Q: How can a nanobody grip a surface where oily side chains lie beside charged ones? The target is a putative ATP-dependent zinc protease domain-containing protein from a Candidatus Woesearchaeota archaeon.

Target sequence: MPSKLNVKKRDVIGIEMPVTIHGLKESKKVKAKIDTGASLSSIDMKLASEVGLSLGNKTKLVKQAHGNTLRPTARVKLTINGETMKTEFTLADRRHLKYKVLIGLNVLKKGGFLIDPLKK

Starting nanobody: QVQLQESGGGLVQAGGSLRLSCAASGSDASDATMGWYRQAPGKQREFVAISPGSVKLAAGSVKGRFTISRDNAKNTVYLQMNSLEPEDTAVYYCNVNLGGVEYWGQGTQVTVSA

In silico complex, binder last:
Amino acid sequence: MPSKLNVKKRDVIGIEMPVTIHGLKESKKVKAKIDTGASLSSIDMKLASEVGLSLGNKTKLVKQAHGNTLRPTARVKLTINGETMKTEFTLADRRHLKYKVLIGLNVLKKGGFLIDPLKK
Amino acid sequence: QVQLQESGGGLVQAGGSLRLSCAASGSDASDATMGWYRQAPGKQREFVAISPGSVKLAAGSVKGRFTISRDNAKNTVYLQMNSLEPEDTAVYYCNVNLGGVEYWGQGTQVTVSA
């Protein structure tokens, strides 16, 4: 008889994904960019304020060419690909950018996702 | 190219107040995120308060004591610092993020004596 292989199932997501951000005031569904080049996910400060995230009490060290800086972060409850999680996001000014949310390695690792550039 | 000039630092007793100013020149910064960071001796530079457009964020350690404001006609951001504590002693840096490019001021010293 052939042997059975038990393979862990990993969900497949695209390079853009609908994400619901859950805050104290409301939840908002936005299209997020998947960014494997980012260690932390990022959320637009206006969006974070609108959904009612708790802001200003957390920071994370960000290393940059002109010096290291403790920058503001927030813990964000989000739903992506049907999975709900809570993790740390940097707060950024993305008011004029297409994507108000970037999904970085911290979310990708927590969800165990595979990325398919062909998936819509 | 944006150039930044901070002013308003100095020596103040605990409980006192200071107002920092940072004037931006060289480009219109009205659509920028403007803000303040600080670095105490032996510590990492840290977020104090930032203002992306009309939104204002302040660090938990300074909420209720420090208020960021801006005058876009003058390309200037302000930090009103009330109820100062010795732990607020630091070099305060103006920061402007315009179009994804960050500009830093030279810093202004704030010293709060017990």

A: It has to cover target M45 and L55 while accommodating nearby K46, D93 and R95. Numbering is sequential along each chain, without an antibody scheme. Every structure and binding effect here comes from computation rather than experiment. Each trial alters the parent, the best binder so far.

Q: What is your estimate for P52E with L57D, both in CDR2?

A: They greatly weaken binding, by this estimate. In the parent, P52 rests against target M45 and D93, and L57 against target L55. The variant has no reliable pose. Acids may suit these partners poorly, but neither substitution can be blamed alone.

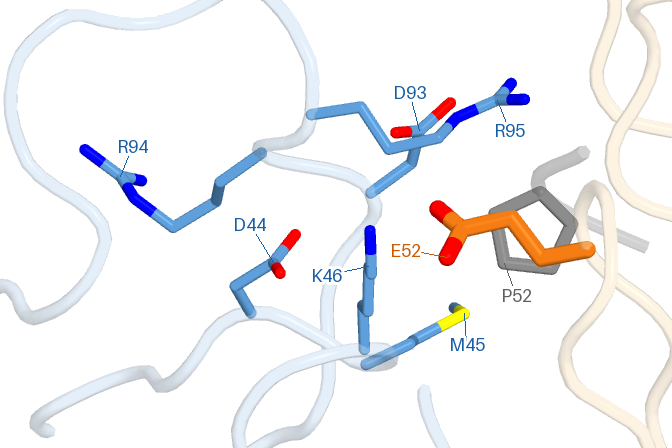
P52E near target M45, D93 and R95, with the old side chain gray, the new orange and the target blue. Here and below, any dashes link polar atoms that lie close in one sampled model; the text follows the consensus of the predictions, so the two can differ.

Q: Would G53L with L57Q outcompete the parent?

A: No, it is predicted to lose. Binder residue 53 goes from grazing target R95 to touching A48, S49 and L55, while Q57 keeps no steady contact. The pose shifts and binder P52 loses both partners, perhaps outweighing the new packing.

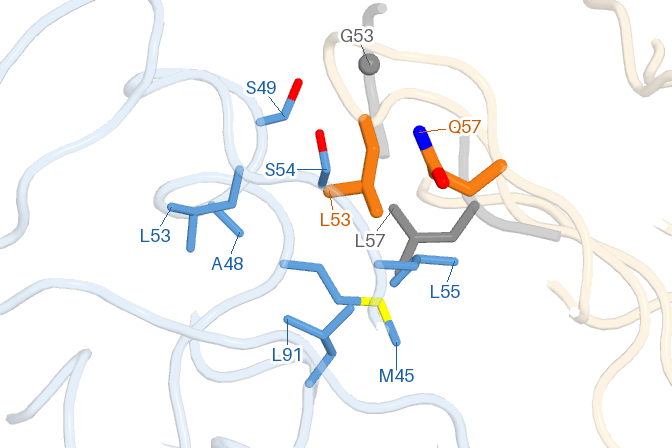
G53L and L57Q near target A48, S49 and L55, with the old binder laid onto the new pose.

Q: Does A32W, in CDR1, hold on as well as the parent?

A: Yes, about as well in the model. Alanine and tryptophan both only brush target R95, so the ring seems to find little to do. The parent stays.

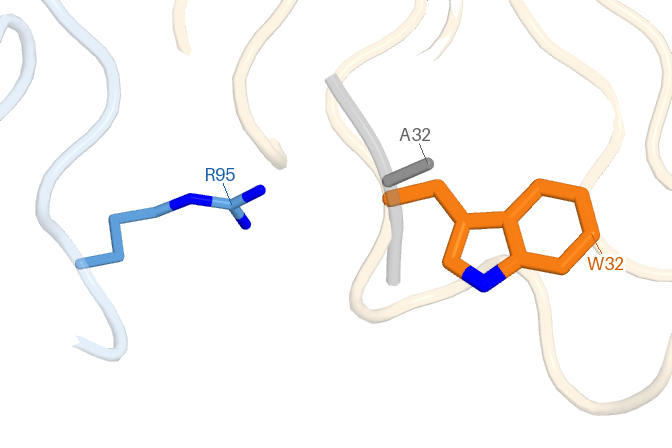
A32W beside target R95.

Q: Does I50V with L57R gain or lose affinity?

A: It loses a great deal of predicted affinity. Binder I50 lay against target M45, and L57 against target L55; now no dependable pose emerges. Shortening one hydrophobic side chain, charging the other, or both could be responsible.

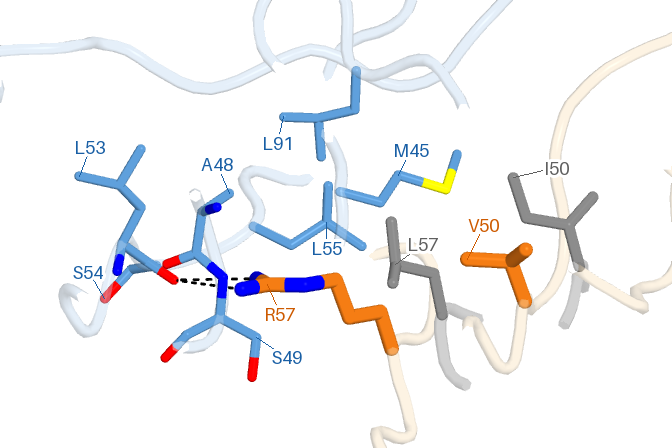
I50V and L57R near target M45 and L55.

Q: Is G53Q better, worse or the same?

A: Far worse, as computed. Glycine hardly reaches target R95, and glutamine yields no trustworthy pose. The contacts don't explain this, though the loop may need glycine's small size or backbone freedom.

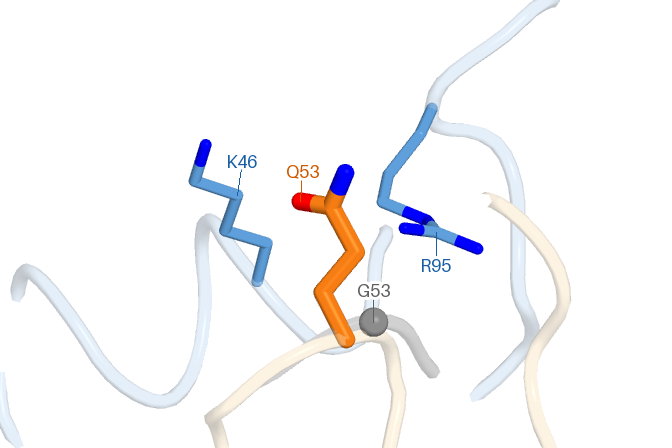
G53Q near target K46 and R95.

Q: Does A32M with L57P reduce the binder's hold?

A: Yes, the predicted hold falls sharply. A32 only skimmed target R95, whereas L57 packed against target L55, and the variant finds no convincing pose. Proline may distort the backbone, but its effect is not isolated.

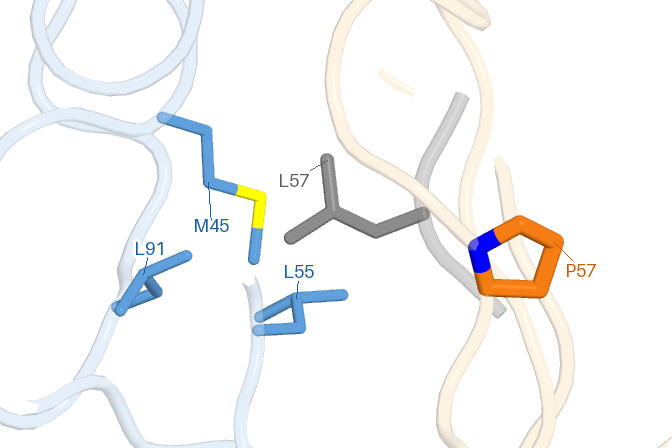
L57P near target M45, L55 and L91.

Q: Does P52L strengthen, weaken or preserve binding?

A: It strengthens it greatly, by this estimate. Leucine keeps proline's contacts with target M45 and D93 and adds R95, probably because it reaches farther. Binder D31 gains a salt bridge to R95 and I50 meets target P72, although binder G60 loses a backbone hydrogen bond to target G56. This becomes the parent.

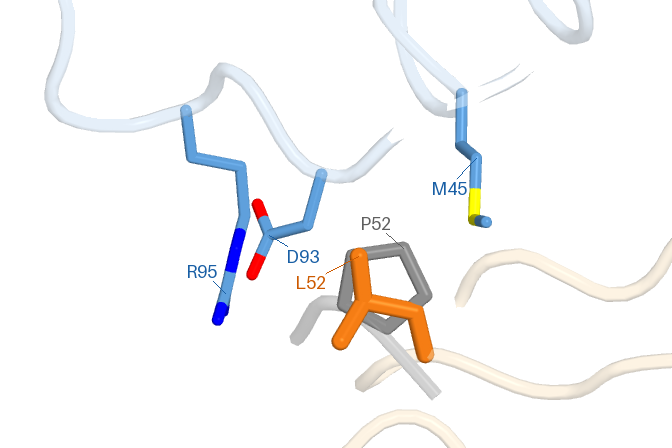
P52L among target M45, D93 and R95.

Q: Would L52D outcompete this parent?

A: No, it is expected to lose. Aspartate still touches target M45 and R95, adding a hydrogen bond to R95 through the backbone, but leaves D93. Its charge plausibly sits badly near that target acid.

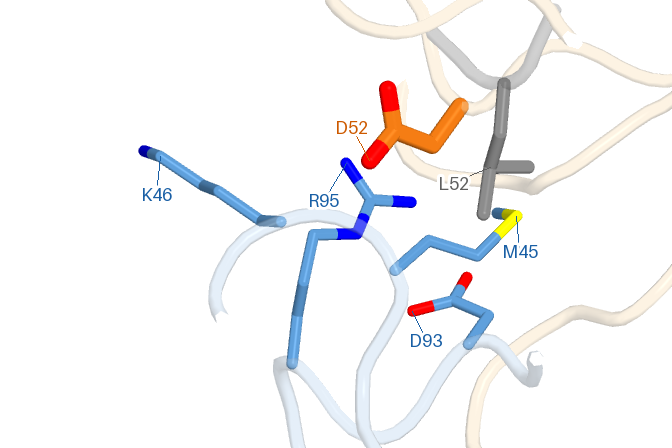
L52D near target M45, D93 and R95.

Q: Does T33F, in CDR1, hold on as well?

A: No, far less well in the model. Threonine now lies against target M45; phenylalanine also reaches A92 and D93, but binder D31 loses its backbone hydrogen bond to target R95. The ring may crowd the loop.

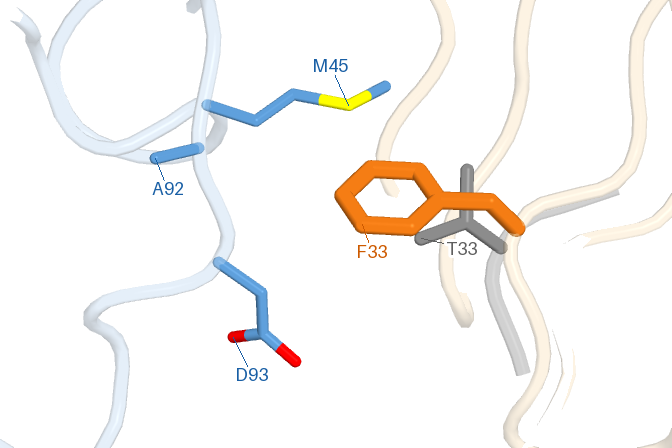
T33F near target M45, A92 and D93.

Q: Does L57F gain or lose affinity?

A: It loses much of its predicted affinity. Leucine touches target S49 and L55, and phenylalanine adds M45, A48 and L91, while binder I50 parts from target P72. The contacts offer no clear reason for so large a drop.

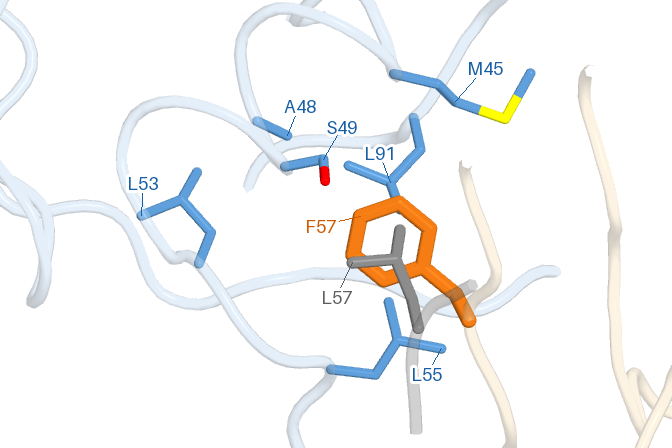
L57F among target M45, A48, S49, L55 and L91.

Q: How does T33L with E102Q, in CDR3, compare with the parent?

A: Better, as computed, and both substitutions carry forward. L33 meets target M45 as threonine did, and Q102 keeps glutamate's packing on target T69 and hydrogen bond to the L70 backbone. Framework R45 gains contact with target L70, while I50 loses target P72. A more hydrophobic partner for methionine or the removal of a charge could help; neither is tested alone.

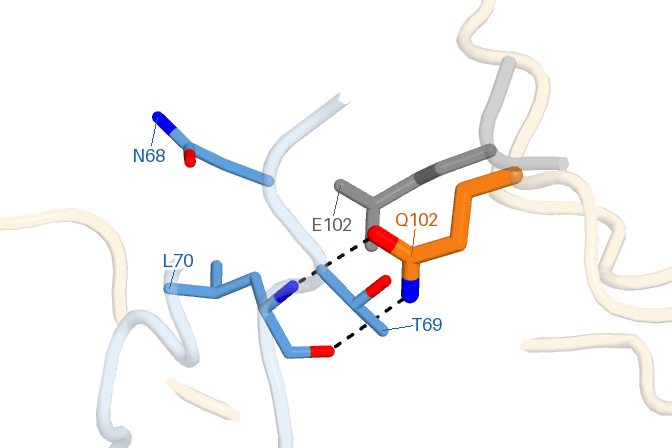
E102Q beside target N68, T69 and L70.

Q: Does L52I with V55I reduce the hold?

A: No, the predicted hold is about unchanged. Isoleucine at 52 keeps target D93 and R95 but loses M45, while binder residue 55, already against target K46, adds S49. These modest changes may offset each other, and the parent stays.

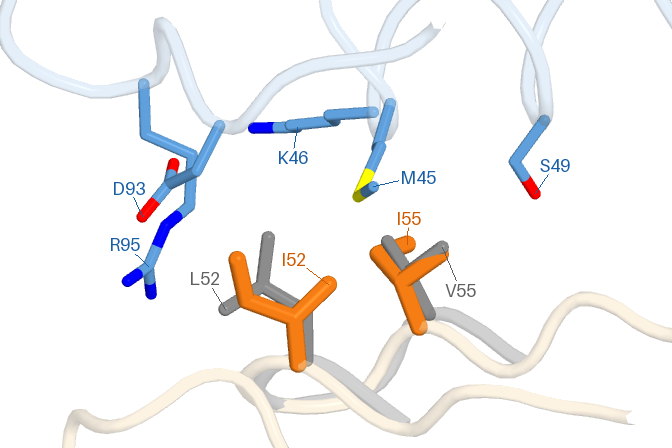
L52I and V55I near target M45, K46, S49, D93 and R95.

Q: What does L52W with L57V do to binding?

A: It weakens it greatly, by this estimate. Tryptophan trades target M45 for K46, keeping D93 and R95. The shorter valine retains target L55 but gives up M45 and S49. Both thus withdraw from the methionine, a possible cause.

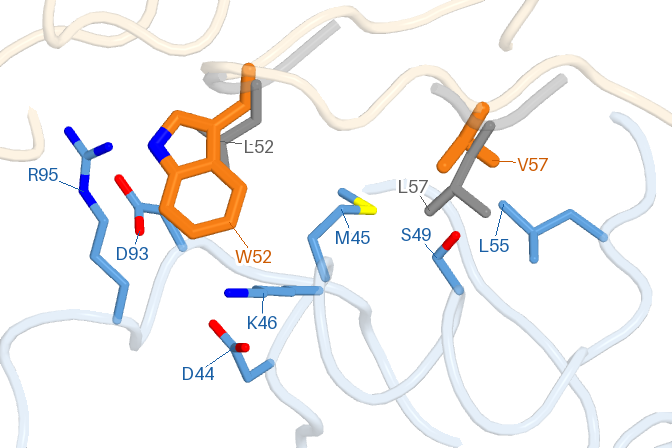
L52W and L57V near target M45, K46, S49, L55, D93 and R95.

Q: Would L52W alone outcompete the parent?

A: No, it is predicted to lose, though by less than the pair. Tryptophan touches target K46 and R95, abandoning M45 and D93, so it seems too bulky for leucine's place. The comparison suggests L57V added to the previous loss.

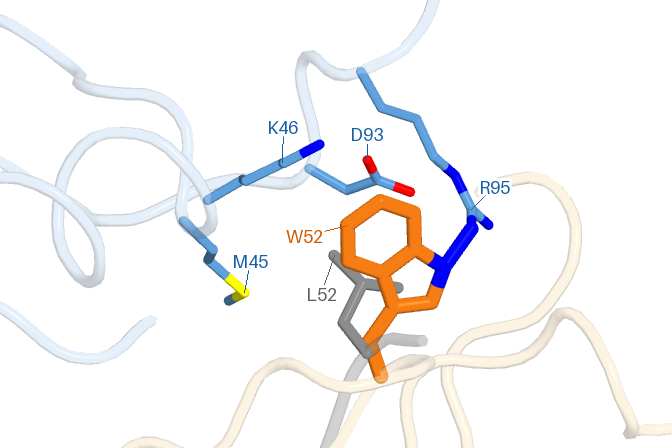
L52W near target M45, K46, D93 and R95.

Q: Does V55F hold on as well as the parent?

A: No, less well in the model. Valine and phenylalanine both lie against target K46. The ring finds no new partner, but contacts alone don't account for the decline.

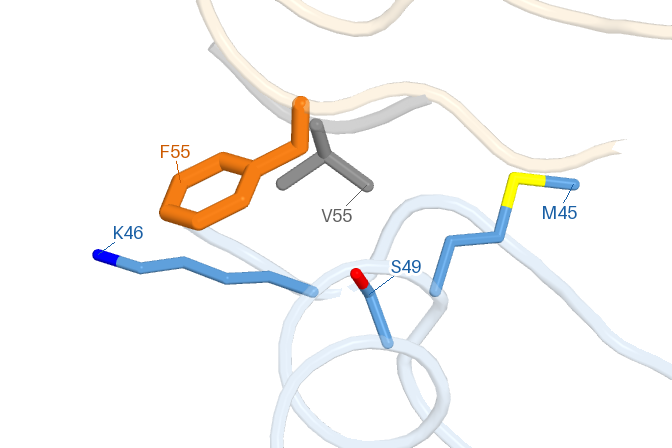
V55F near target M45, K46 and S49.

Q: Does L33V with L57F gain or lose affinity?

A: Neither; predicted affinity stays about level. V33 keeps target M45, F57 adds target A48 and L91 to leucine's M45, S49 and L55, and binder V55 gains target S49. L57F alone fared badly in an earlier parent, so its effect apparently depends on its surroundings, perhaps including residue 33.

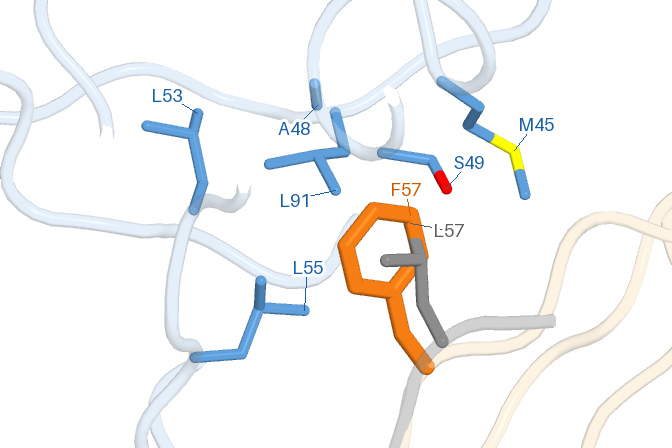
L57F against target M45, A48, S49, L55 and L91.

Q: Which design comes out best, and what does this target want?

A: The design carrying T33L, P52L and E102Q, predicted to bind far better than the start.

Its sequence: QVQLQESGGGLVQAGGSLRLSCAASGSDASDALMGWYRQAPGKQREFVAISLGSVKLAAGSVKGRFTISRDNAKNTVYLQMNSLEPEDTAVYYCNVNLGGVQYWGQGTQVTVSA

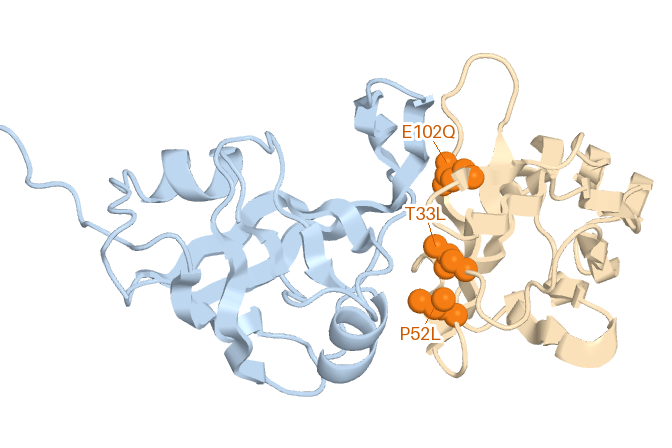
The whole final complex, target pale blue and binder pale orange, with side chains that differ from the start as orange spheres.

The predictions favor medium-sized aliphatic side chains around target M45, supplied by binder L33, I50, L52 and L57. Leucine at 52 is the clearest gain, spanning target M45, D93 and R95, while L57 also covers target S49 and L55. Binder V55 rests on target K46.

Polar contacts flank this core: binder D31 pairs with target R95, and Q102 bonds to the target L70 backbone. The framework contributes too, with Y37, R45 and W104 against target L70, and F47 and G60 making backbone hydrogen bonds to target N57 and L55 respectively.

The predictions favor keeping glycine at binder position 53 and avoiding aspartate or tryptophan at 52 and phenylalanine at 33 or 55. Charged, polar or proline replacements at 57 appear only in losing pairs, and phenylalanine there is risky. Fit seems to matter more than touching additional target residues.